# What an Arachis DUF7054 domain asks of an antibody

The target is a DUF7054 domain-containing protein from Arachis, the peanut genus. The chain shown may be one domain of it.

Target sequence: MGGSVSSPGGSLKKSECGVGPTKMLLKVTVENSLGAIQVLMRPEDTVADLIKAVLSIYAYEKRRPPLKDTPPHSYDLHYSPFTLQSLNPNDKLKNLGSRNFFLCSRPPTF

The binder is an antibody Fv, made of a heavy chain (HC) and a light chain (LC).

Starting design: VH: EVQLVESGGGLVQPGGSLRLSCAASEFTFSKYAMSWVRQAPGKGLEWVSVIIGRDRANYADSVKGRFTISRDNSKNTLYLQMNSLRAEDTGVYYCARMGGREGDYWGQGTLVTVSS VL: DIQMTQSPSSLSASVGDRVTITCQASQDIFDNLNWYQQKPGKAPKLLIFDANNLQTGVPSRFSASGSGTDFTFTISSLQPEDIATYYCHQYGSFPWTFGQGTRLEIK

Here is the predicted structure of the unmutated complex.
Amino acid sequence: MGGSVSSPGGSLKKSECGVGPTKMLLKVTVENSLGAIQVLMRPEDTVADLIKAVLSIYAYEKRRPPLKDTPPHSYDLHYSPFTLQSLNPNDKLKNLGSRNFFLCSRPPTF
Amino acid sequence: EVQLVESGGGLVQPGGSLRLSCAASEFTFSKYAMSWVRQAPGKGLEWVSVIIGRDRANYADSVKGRFTISRDNSKNTLYLQMNSLRAEDTGVYYCARMGGREGDYWGQGTLVTVSS
Amino acid sequence: DIQMTQSPSSLSASVGDRVTITCQASQDIFDNLNWYQQKPGKAPKLLIFDANNLQTGVPSRFSASGSGTDFTFTISSLQPEDIATYYCHQYGSFPWTFGQGTRLEIK
């Protein structure tokens, strides 16, 4: 499990700046990958910020399968794998009403 | 009220082909992943396939390479093309909008019998 | 592939009893698990989504808990209309898989 799981309330990986009550623990399932990525984000962060964070953690933790060409705009965030409508990259996390998400690559254009 | 109606089931010989259709109504079809789930007589549920988006599909190992899921959003219709059918493919095939908070919807199923 | 093992395979209980069904995933699926009810001759119906959330319209006697690999489904006071087969379904990793089912009967 990535460093987003916390024993002290409010959860971040250990750093001198501890996790405060203004942080959100989010859990993002990446398509075709085992296990969720847990990440601490600020409520004012955007969907685009979350995608970047998840991709960064995925790469840092060397999750399988490796992702190639991982720019954030190549990915969509969804509430679940059951709905196809992606979240707007500019929306703030505090306004989404969920802490569980599904990350998938955008369909290729042909 | 959401409705899903399967059709295309029937009796077919091993090695044969069959195409199932599922007509959807009363929801925005293009906004949802759609699945096929089957159930052999007297047995449990088996997930068969899902189509996510216009062309992203995933399959159970038992049908990969033989079955193709597709959709036509302009006709609100889900399809399952089944090739190289085997006796173990026999069962009731459900069209489903599997879901979470928004709920789920299932058709009543269409029977596929693969028998010589 | 992720195997889902339900226990028990069948269960007989009296009206008013507390009924517990468990589901174990062979790998960590986080909270990506739904519980379905299938009454005889009918299509399945979602009761619990995302491990522990009760679907709209489902009676409060139904509940569930768990995360990761171990999940529990409970009927707090069994009613006659609860005769059904219950399935867990994981959607944490493709291929998606169901448990083998738990057939519940009333004594």

Residues are numbered sequentially along each chain shown. HC or LC marks a binder residue; a residue named without either belongs to the target. Nothing here has been tested for binding: structures and outcomes alike come from a structure prediction model.

How does the starting design sit? Both chains meet the target around Phe82. HC Ala33 pairs backbone to backbone with Phe82 and rests against it, as does HC Met98, while LC Tyr91 and LC Trp96 cover Pro81 and Phe82. Next door, HC Lys31 shares a backbone hydrogen bond with Leu84 and makes another to Gln85, and HC Ile52 touches Leu84. HC Arg56 forms a salt bridge with Glu31 and a hydrogen bond to the backbone of Ser105. On the light-chain side, LC Phe30 lies against Lys27 and Ala36, and LC Asn32 hydrogen-bonds to Thr29.

## HC G53Y

What happens when HC Gly53, in CDR-H2, becomes tyrosine? The variant is predicted to be beneficial, and the change enters the current lead. The glycine only grazes Leu84, whereas HC Tyr53 hydrogen-bonds to Asp76 and lies against Asp76, His78 and Cys104. Nearby, HC Arg54 gains a salt bridge with Asp76 but also sits close to the like charge of Arg106. HC Lys31 now packs on Gln85, and HC Ile52 gives up Leu84. A likely reason for the gain is that tyrosine brings both an aromatic surface and a polar group, where glycine has no side chain at all.

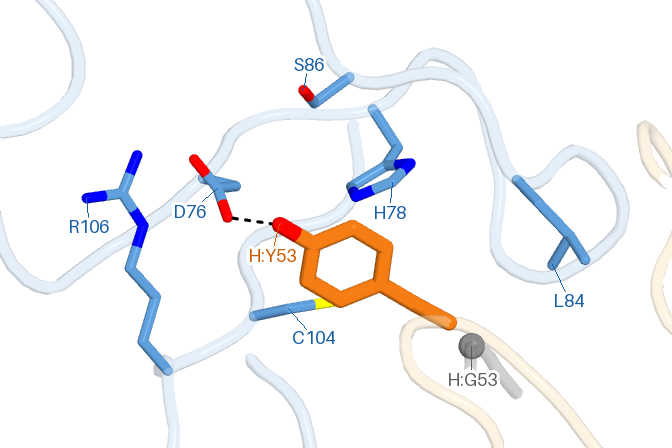
HC G53Y, with the old side chain in gray, the new one in orange and target residues including Asp76, His78 and Cys104 in blue. Dashes in these pictures mark polar contacts in a single prediction; the text follows the consensus of the predictions, so the two can differ.

## LC N32D

What does the design make of aspartate in place of LC Asn32, in CDR-L1? Predicted binding is stronger, and N32D is carried forward. The asparagine's hydrogen bond to Thr29 disappears, and LC Asp32 forms a salt bridge with Lys27 instead. LC Asp31 also picks up a hydrogen bond to Asn100, while HC Lys31 loses its packing on Gln85 and HC Arg54 its salt bridge with Asp76. The gain probably reflects a negative charge placed near a positive one.

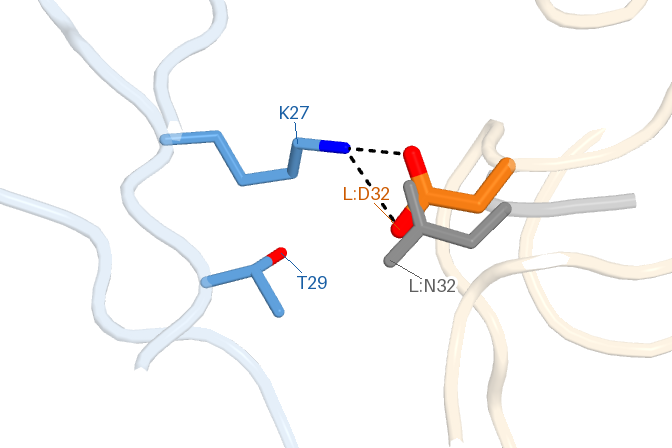
LC N32D, drawn with Lys27 and Thr29 of the target.

## LC F30Y

And if LC Phe30, also in CDR-L1, becomes tyrosine? The predicted effect is negative, so the current lead keeps its phenylalanine. On paper little is lost: the tyrosine still packs on Lys27, Ala36 and Gln38, and its side chain adds a hydrogen bond to the backbone of Ala36. Elsewhere, HC Arg54 regains a salt bridge with Asp76. These contacts do not explain the drop, a reminder that an extra hydrogen bond is no guarantee of a better prediction.

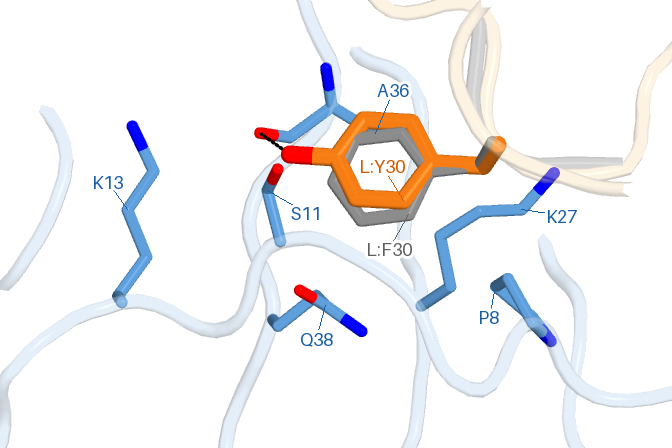
LC F30Y, with the old binder laid onto the new pose and target residues including Lys27, Ala36 and Gln38.

## HC N58H

Can histidine take the place of HC Asn58, in CDR-H2? It is predicted to be strongly advantageous, a large gain, and N58H joins the current lead. The asparagine hardly reaches Asn32. HC His58 instead hydrogen-bonds to Glu31 and packs on it. Two neighbors also find partners: HC Arg54 packs on Arg106, and LC Phe94 on Phe102. Histidine's larger, polar ring seems a good match for an acidic residue.

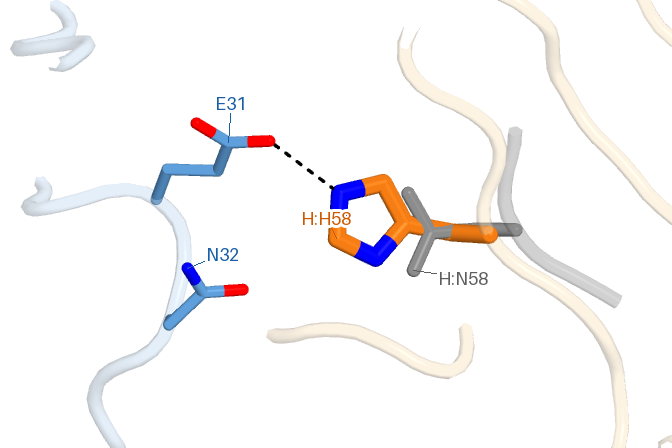
HC N58H, drawn with Glu31 and Asn32 of the target.

## HC G99S

How does HC Gly99, in CDR-H3, respond to becoming serine? This variant is inferior by the score, and the glycine stays. Neither residue does more than brush Phe82. The visible differences lie elsewhere: HC Met98 no longer packs on Phe82, and LC Asp31 loses its hydrogen bond to Asn100. Perhaps even a small added side chain is unwelcome here, though the contacts at the position itself do not show why.

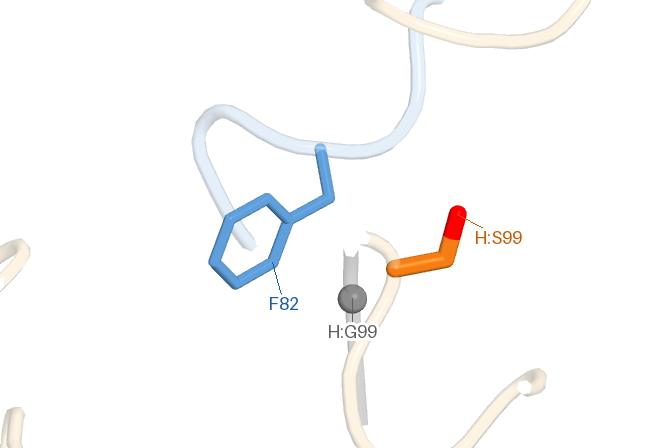
HC G99S, drawn with Phe82 of the target.

## HC Y53F with LC D32N

What if HC Tyr53 becomes phenylalanine while LC Asp32 returns to asparagine? Predicted binding is weaker, and neither change is kept. HC Phe53 still lies against Asp76, His78 and Cys104 but has lost the hydrogen bond to Asp76. LC Asn32 trades the salt bridge with Lys27 for a hydrogen bond to Thr29. HC Tyr32 also lets go of Thr83. Both sites give up a polar or charged interaction, which may account for the loss, but the pair cannot say how much each contributes.

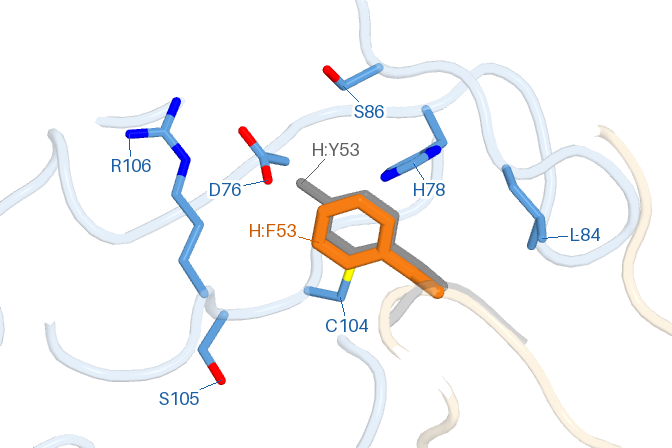
HC Y53F, with target residues including Asp76, His78 and Cys104.

## LC F94D

Does aspartate work at LC Phe94, in CDR-L3? It is predicted to be severely damaging, and the current lead is unchanged. The phenylalanine packs on Phe102; the aspartate merely skims Asn32. A new hydrogen bond from HC His58 to Asn32 does not rescue the variant. The likely problem is a charged side chain replacing an aromatic one beside an aromatic partner.

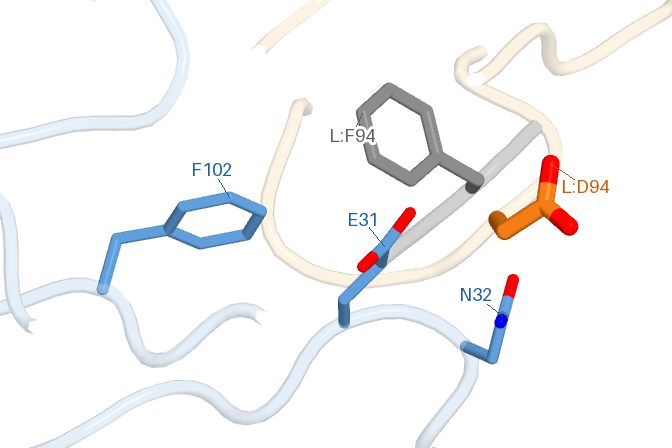
LC F94D, drawn with Glu31, Asn32 and Phe102 of the target.

## HC R56F

What becomes of the interface when HC Arg56, in CDR-H2, turns into phenylalanine? The variant is predicted to be highly deleterious, and the arginine remains. HC Phe56 packs on Glu31, Cys104 and Pro107, so it has neighbors. Gone, however, are the salt bridge with Glu31 and the hydrogen bond to the backbone of Ser105, and a renewed salt bridge between HC Arg54 and Asp76 does not make up for them. An uncharged ring presumably cannot answer the charge of Glu31.

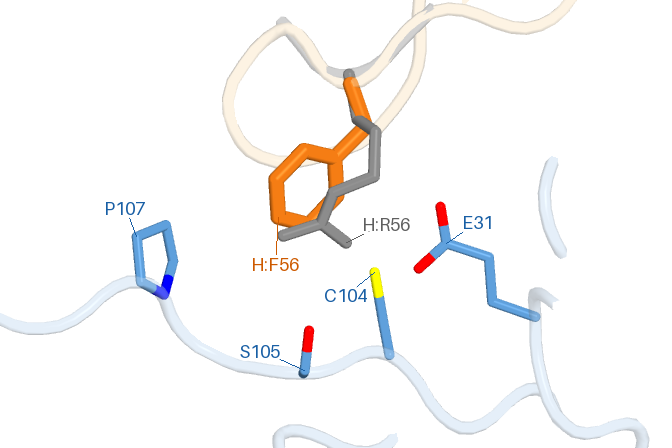
HC R56F, drawn with Glu31, Cys104, Ser105 and Pro107 of the target.

## HC Y53L

Would leucine serve at HC Tyr53? The predicted effect is strongly negative, and the change is dropped. Leucine holds on to His78 and Cys104 but loses both the packing on Asp76 and the hydrogen bond to it. A plausible reading is that an aliphatic side chain has nothing polar to offer Asp76.

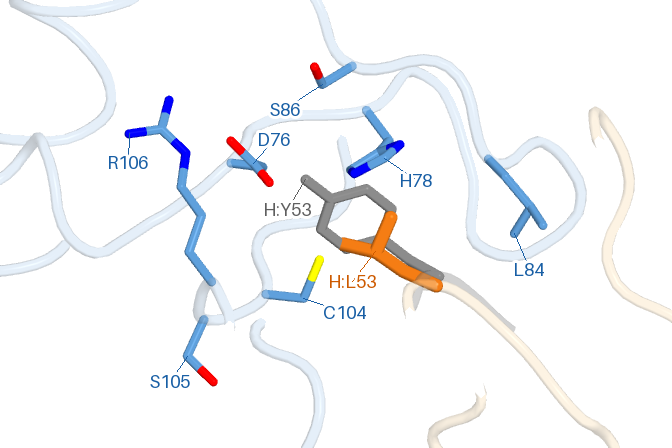
HC Y53L, with target residues including Asp76, His78 and Cys104.

## HC Y53S

And serine, a small polar residue, at the same place? This too is predicted to be deleterious, though less so than leucine, and the tyrosine stays. HC Ser53 holds no lasting contact with the target, and HC Arg54 moves out of reach of Arg106. Serine is probably too short to replace what tyrosine does. Why it should fare less badly than leucine, which keeps more contacts, is not something the contacts reveal.

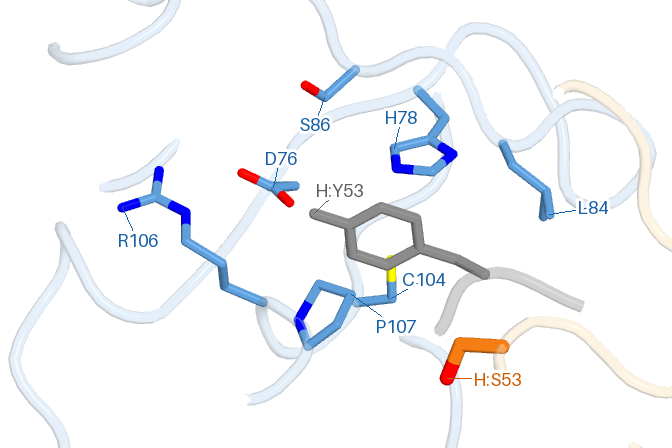
HC Y53S, with target residues including Asp76, His78 and Arg106.

## HC Y53W

What about tryptophan, the largest aromatic side chain, at HC Tyr53? Predicted binding is weaker, and the current lead stands. Tryptophan keeps the packing on Asp76, His78 and Cys104 and even adds Leu84 and Ser86. What it lacks is the hydrogen bond to Asp76. It seems that more aromatic surface does not compensate for that missing polar interaction.

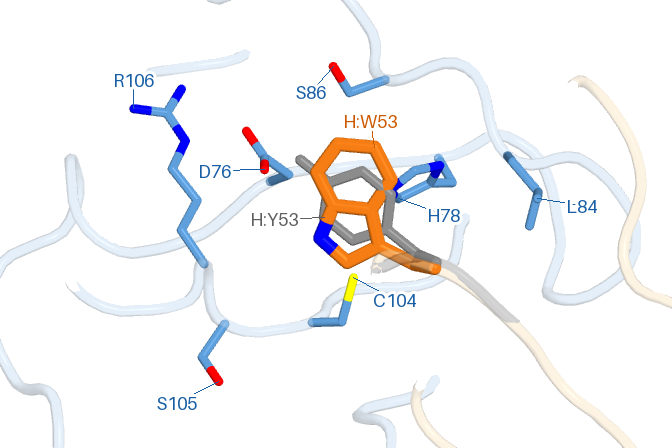
HC Y53W, with target residues including Asp76, Leu84 and Ser86.

## HC G99P

How does proline fare at HC Gly99? It is far inferior by the score, and the change is not kept. Before and after, the residue just brushes Phe82, and no other contact stands out as altered. The contacts therefore leave this large loss unexplained.

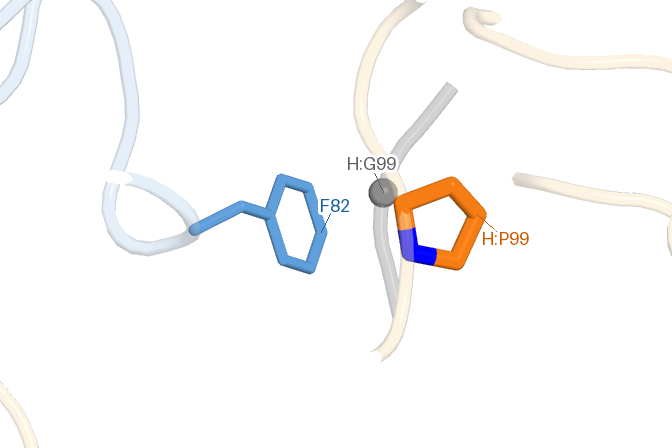
HC G99P, drawn with Phe82 of the target.

## HC I52F with HC G99Y

What if two aromatic residues arrive together, phenylalanine at HC Ile52 in CDR-H2 and tyrosine at HC Gly99 in CDR-H3? The pair is predicted to be severely damaging, and both are left behind. In the current lead, HC Ile52 packs on Glu31 and Phe102, while HC Gly99 grazes Phe82. The model places neither new side chain with confidence, so their contacts cannot be read. Added bulk may be to blame, but the variant does not tell us at which position.

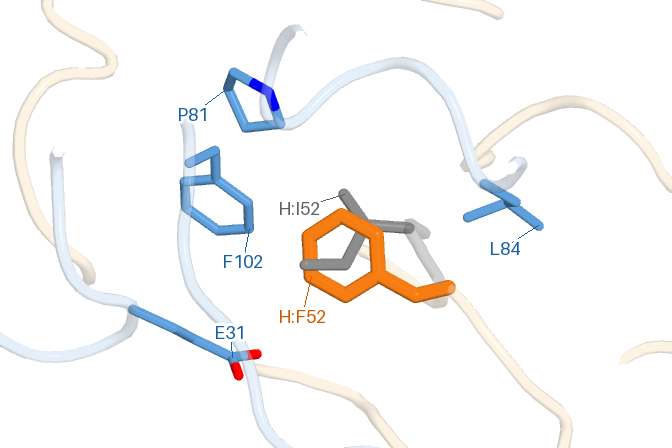
HC I52F, drawn with Glu31, Pro81, Leu84 and Phe102 of the target.

## HC A33V

Is there a case for valine at HC Ala33, in CDR-H1? The predicted effect is strongly negative, and the alanine is retained. Valine touches more of the target, packing on Phe82, Thr83 and Leu84, but the backbone hydrogen bond with Phe82 is lost. HC Tyr32 also leaves Thr83, and LC Asp31 leaves Asn100. The larger side chain may well come at the expense of the backbone pairing.

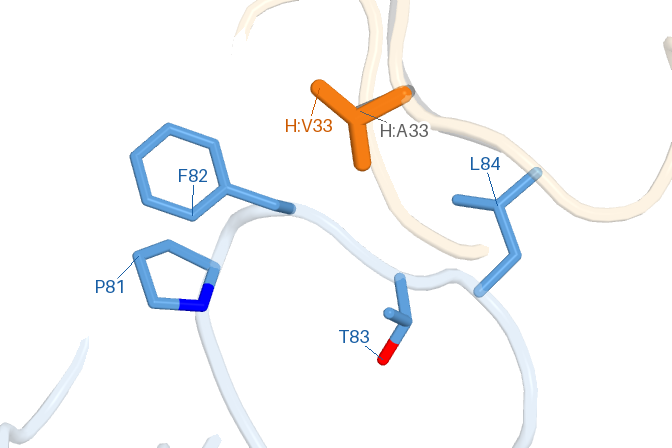
HC A33V, drawn with Pro81, Phe82, Thr83 and Leu84 of the target.

## HC S30V with HC Y32I

What do valine at HC Ser30 and isoleucine at HC Tyr32 do together in CDR-H1? Predicted binding is much weaker, and neither is adopted. Position 30 changes little, grazing Leu84 either way. At position 32, the tyrosine's packing on Thr83 gives way to fleeting touches on Phe82 and Leu84. The lost aromatic side chain is a reasonable suspect, though the two changes are never tested apart.

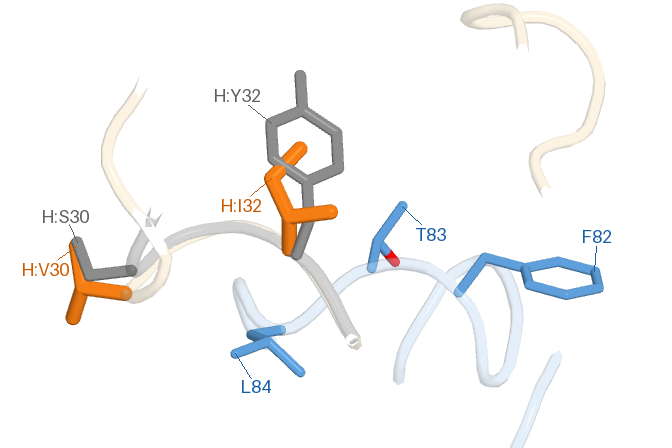
HC S30V and Y32I, drawn with Phe82, Thr83 and Leu84 of the target.

## HC R54G with LC G92L

What if HC Arg54, in CDR-H2, becomes glycine while LC Gly92, in CDR-L3, becomes leucine? The combination is predicted to be advantageous, and both changes enter the current lead. HC Arg54 packs on Arg106 and Pro107 despite the like charge of Arg106; HC Gly54 only skims Pro107. LC Leu92 packs on Gly35, where the glycine barely met Thr29. HC Tyr53 now reaches Leu84 and Pro107, and HC Arg56 packs on Ser105, while HC Tyr32 loses Thr83 and LC Phe94 loses Phe102. Relief from the clash of positive charges may help, but the gain belongs to the pair.

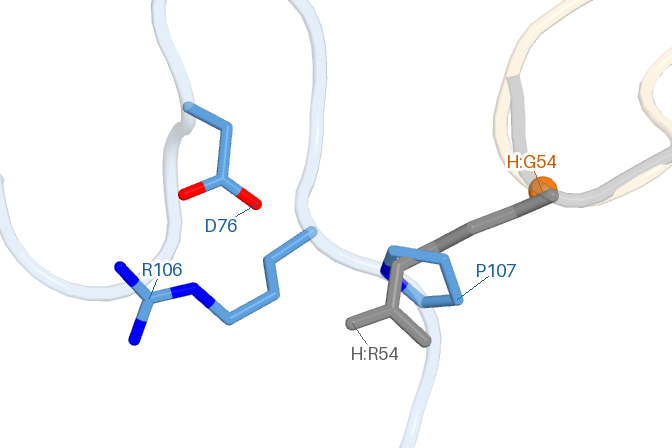
HC R54G, drawn with Asp76, Arg106 and Pro107 of the target.

## HC R56F on the updated lead

Does phenylalanine at HC Arg56 look any different in this new setting? It is still predicted to be deleterious, though by a smaller margin than before, and the arginine stays. HC Phe56 keeps only its packing on Ser105. The salt bridge and packing with Glu31 are gone, as is the hydrogen bond to the backbone of Ser105. Once more, the missing positive charge is the likeliest cause.

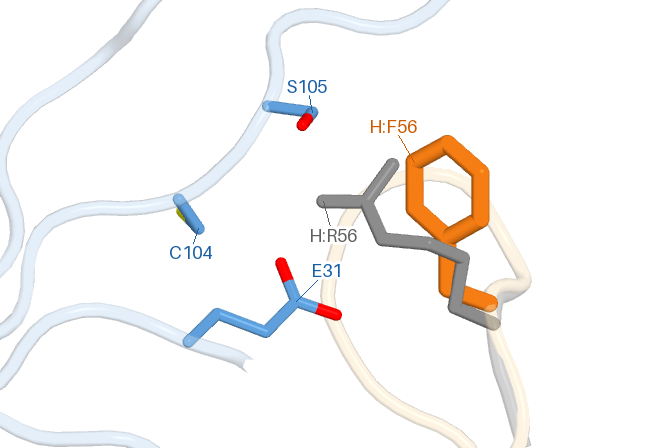
HC R56F on the updated lead, drawn with Glu31, Cys104 and Ser105 of the target.

## HC Y53G with HC G54R

And if HC Tyr53 becomes glycine while HC Gly54 becomes arginine? The pair is predicted to be severely damaging, and the current lead survives intact. HC Tyr53 hydrogen-bonds to Asp76 and Ser86 and packs on Asp76, His78, Leu84, Cys104 and Pro107; HC Gly53 just grazes Leu84. HC Arg54 finds no stable partner. Losing the large polar ring probably matters, but arginine's share remains unknown.

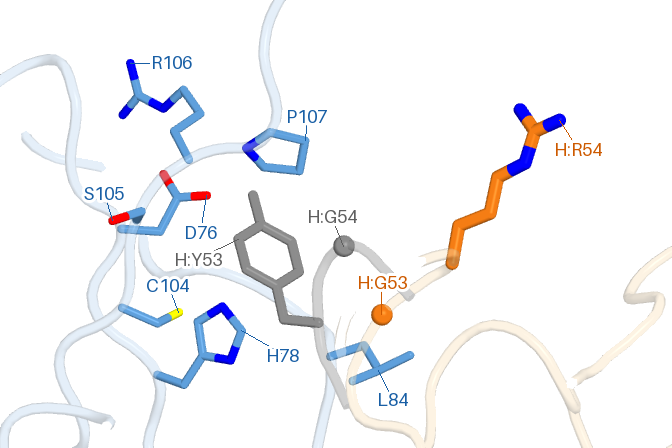
HC Y53G and G54R, with target residues including Asp76, His78 and Arg106.

## The design that remains

Which design ends up on top? It is the lead carrying HC G53Y, R54G and N58H with LC N32D and G92L, and its predicted binding is much stronger than that of the starting design.

Final design: VH: EVQLVESGGGLVQPGGSLRLSCAASEFTFSKYAMSWVRQAPGKGLEWVSVIIYGDRAHYADSVKGRFTISRDNSKNTLYLQMNSLRAEDTGVYYCARMGGREGDYWGQGTLVTVSS VL: DIQMTQSPSSLSASVGDRVTITCQASQDIFDDLNWYQQKPGKAPKLLIFDANNLQTGVPSRFSASGSGTDFTFTISSLQPEDIATYYCHQYLSFPWTFGQGTRLEIK

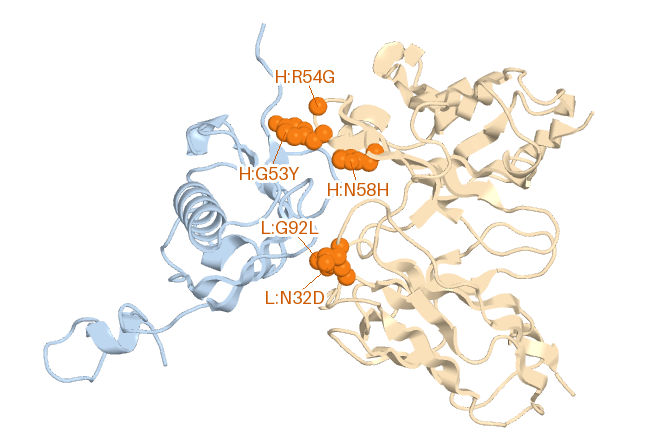
The whole final complex, with the target in pale blue, the binder in pale orange and the side chains that differ from the start as orange spheres.

## What this target wants from a binder

Where, then, should a designer look first? The predictions favor tyrosine at HC 53, facing Asp76, His78 and Cys104. Every replacement tried there does worse, although phenylalanine and glycine were tested only alongside other changes. Aromatic surface alone does not suffice, as tryptophan shows.

What does Glu31 call for? Arginine at HC 56 and histidine at HC 58 are favored, and phenylalanine at HC 56 loses on both leads. Lys27 appears to favor acidic residues in CDR-L1: aspartate at LC 32 wins when tested alone, and LC Asp31 also forms a salt bridge with Lys27 in the final model. Beside them, phenylalanine at LC 30 is preferred to tyrosine.

And around Phe82? The predictions favor a small residue at HC 33, where alanine allows the backbone pairing, and glycine at HC 99, though the contacts do not explain that preference. HC Met98, LC Tyr91 and LC Trp96 supply the nonpolar and aromatic cover but were never varied.

What is best avoided? Aspartate at LC 94 is one clear case, even though the phenylalanine there no longer packs on Phe102 in the final model. Other lessons stay provisional because the changes came in pairs: glycine at HC 54 with leucine at LC 92 looks favorable, while losing HC Tyr32 or enlarging HC Ile52 looks risky.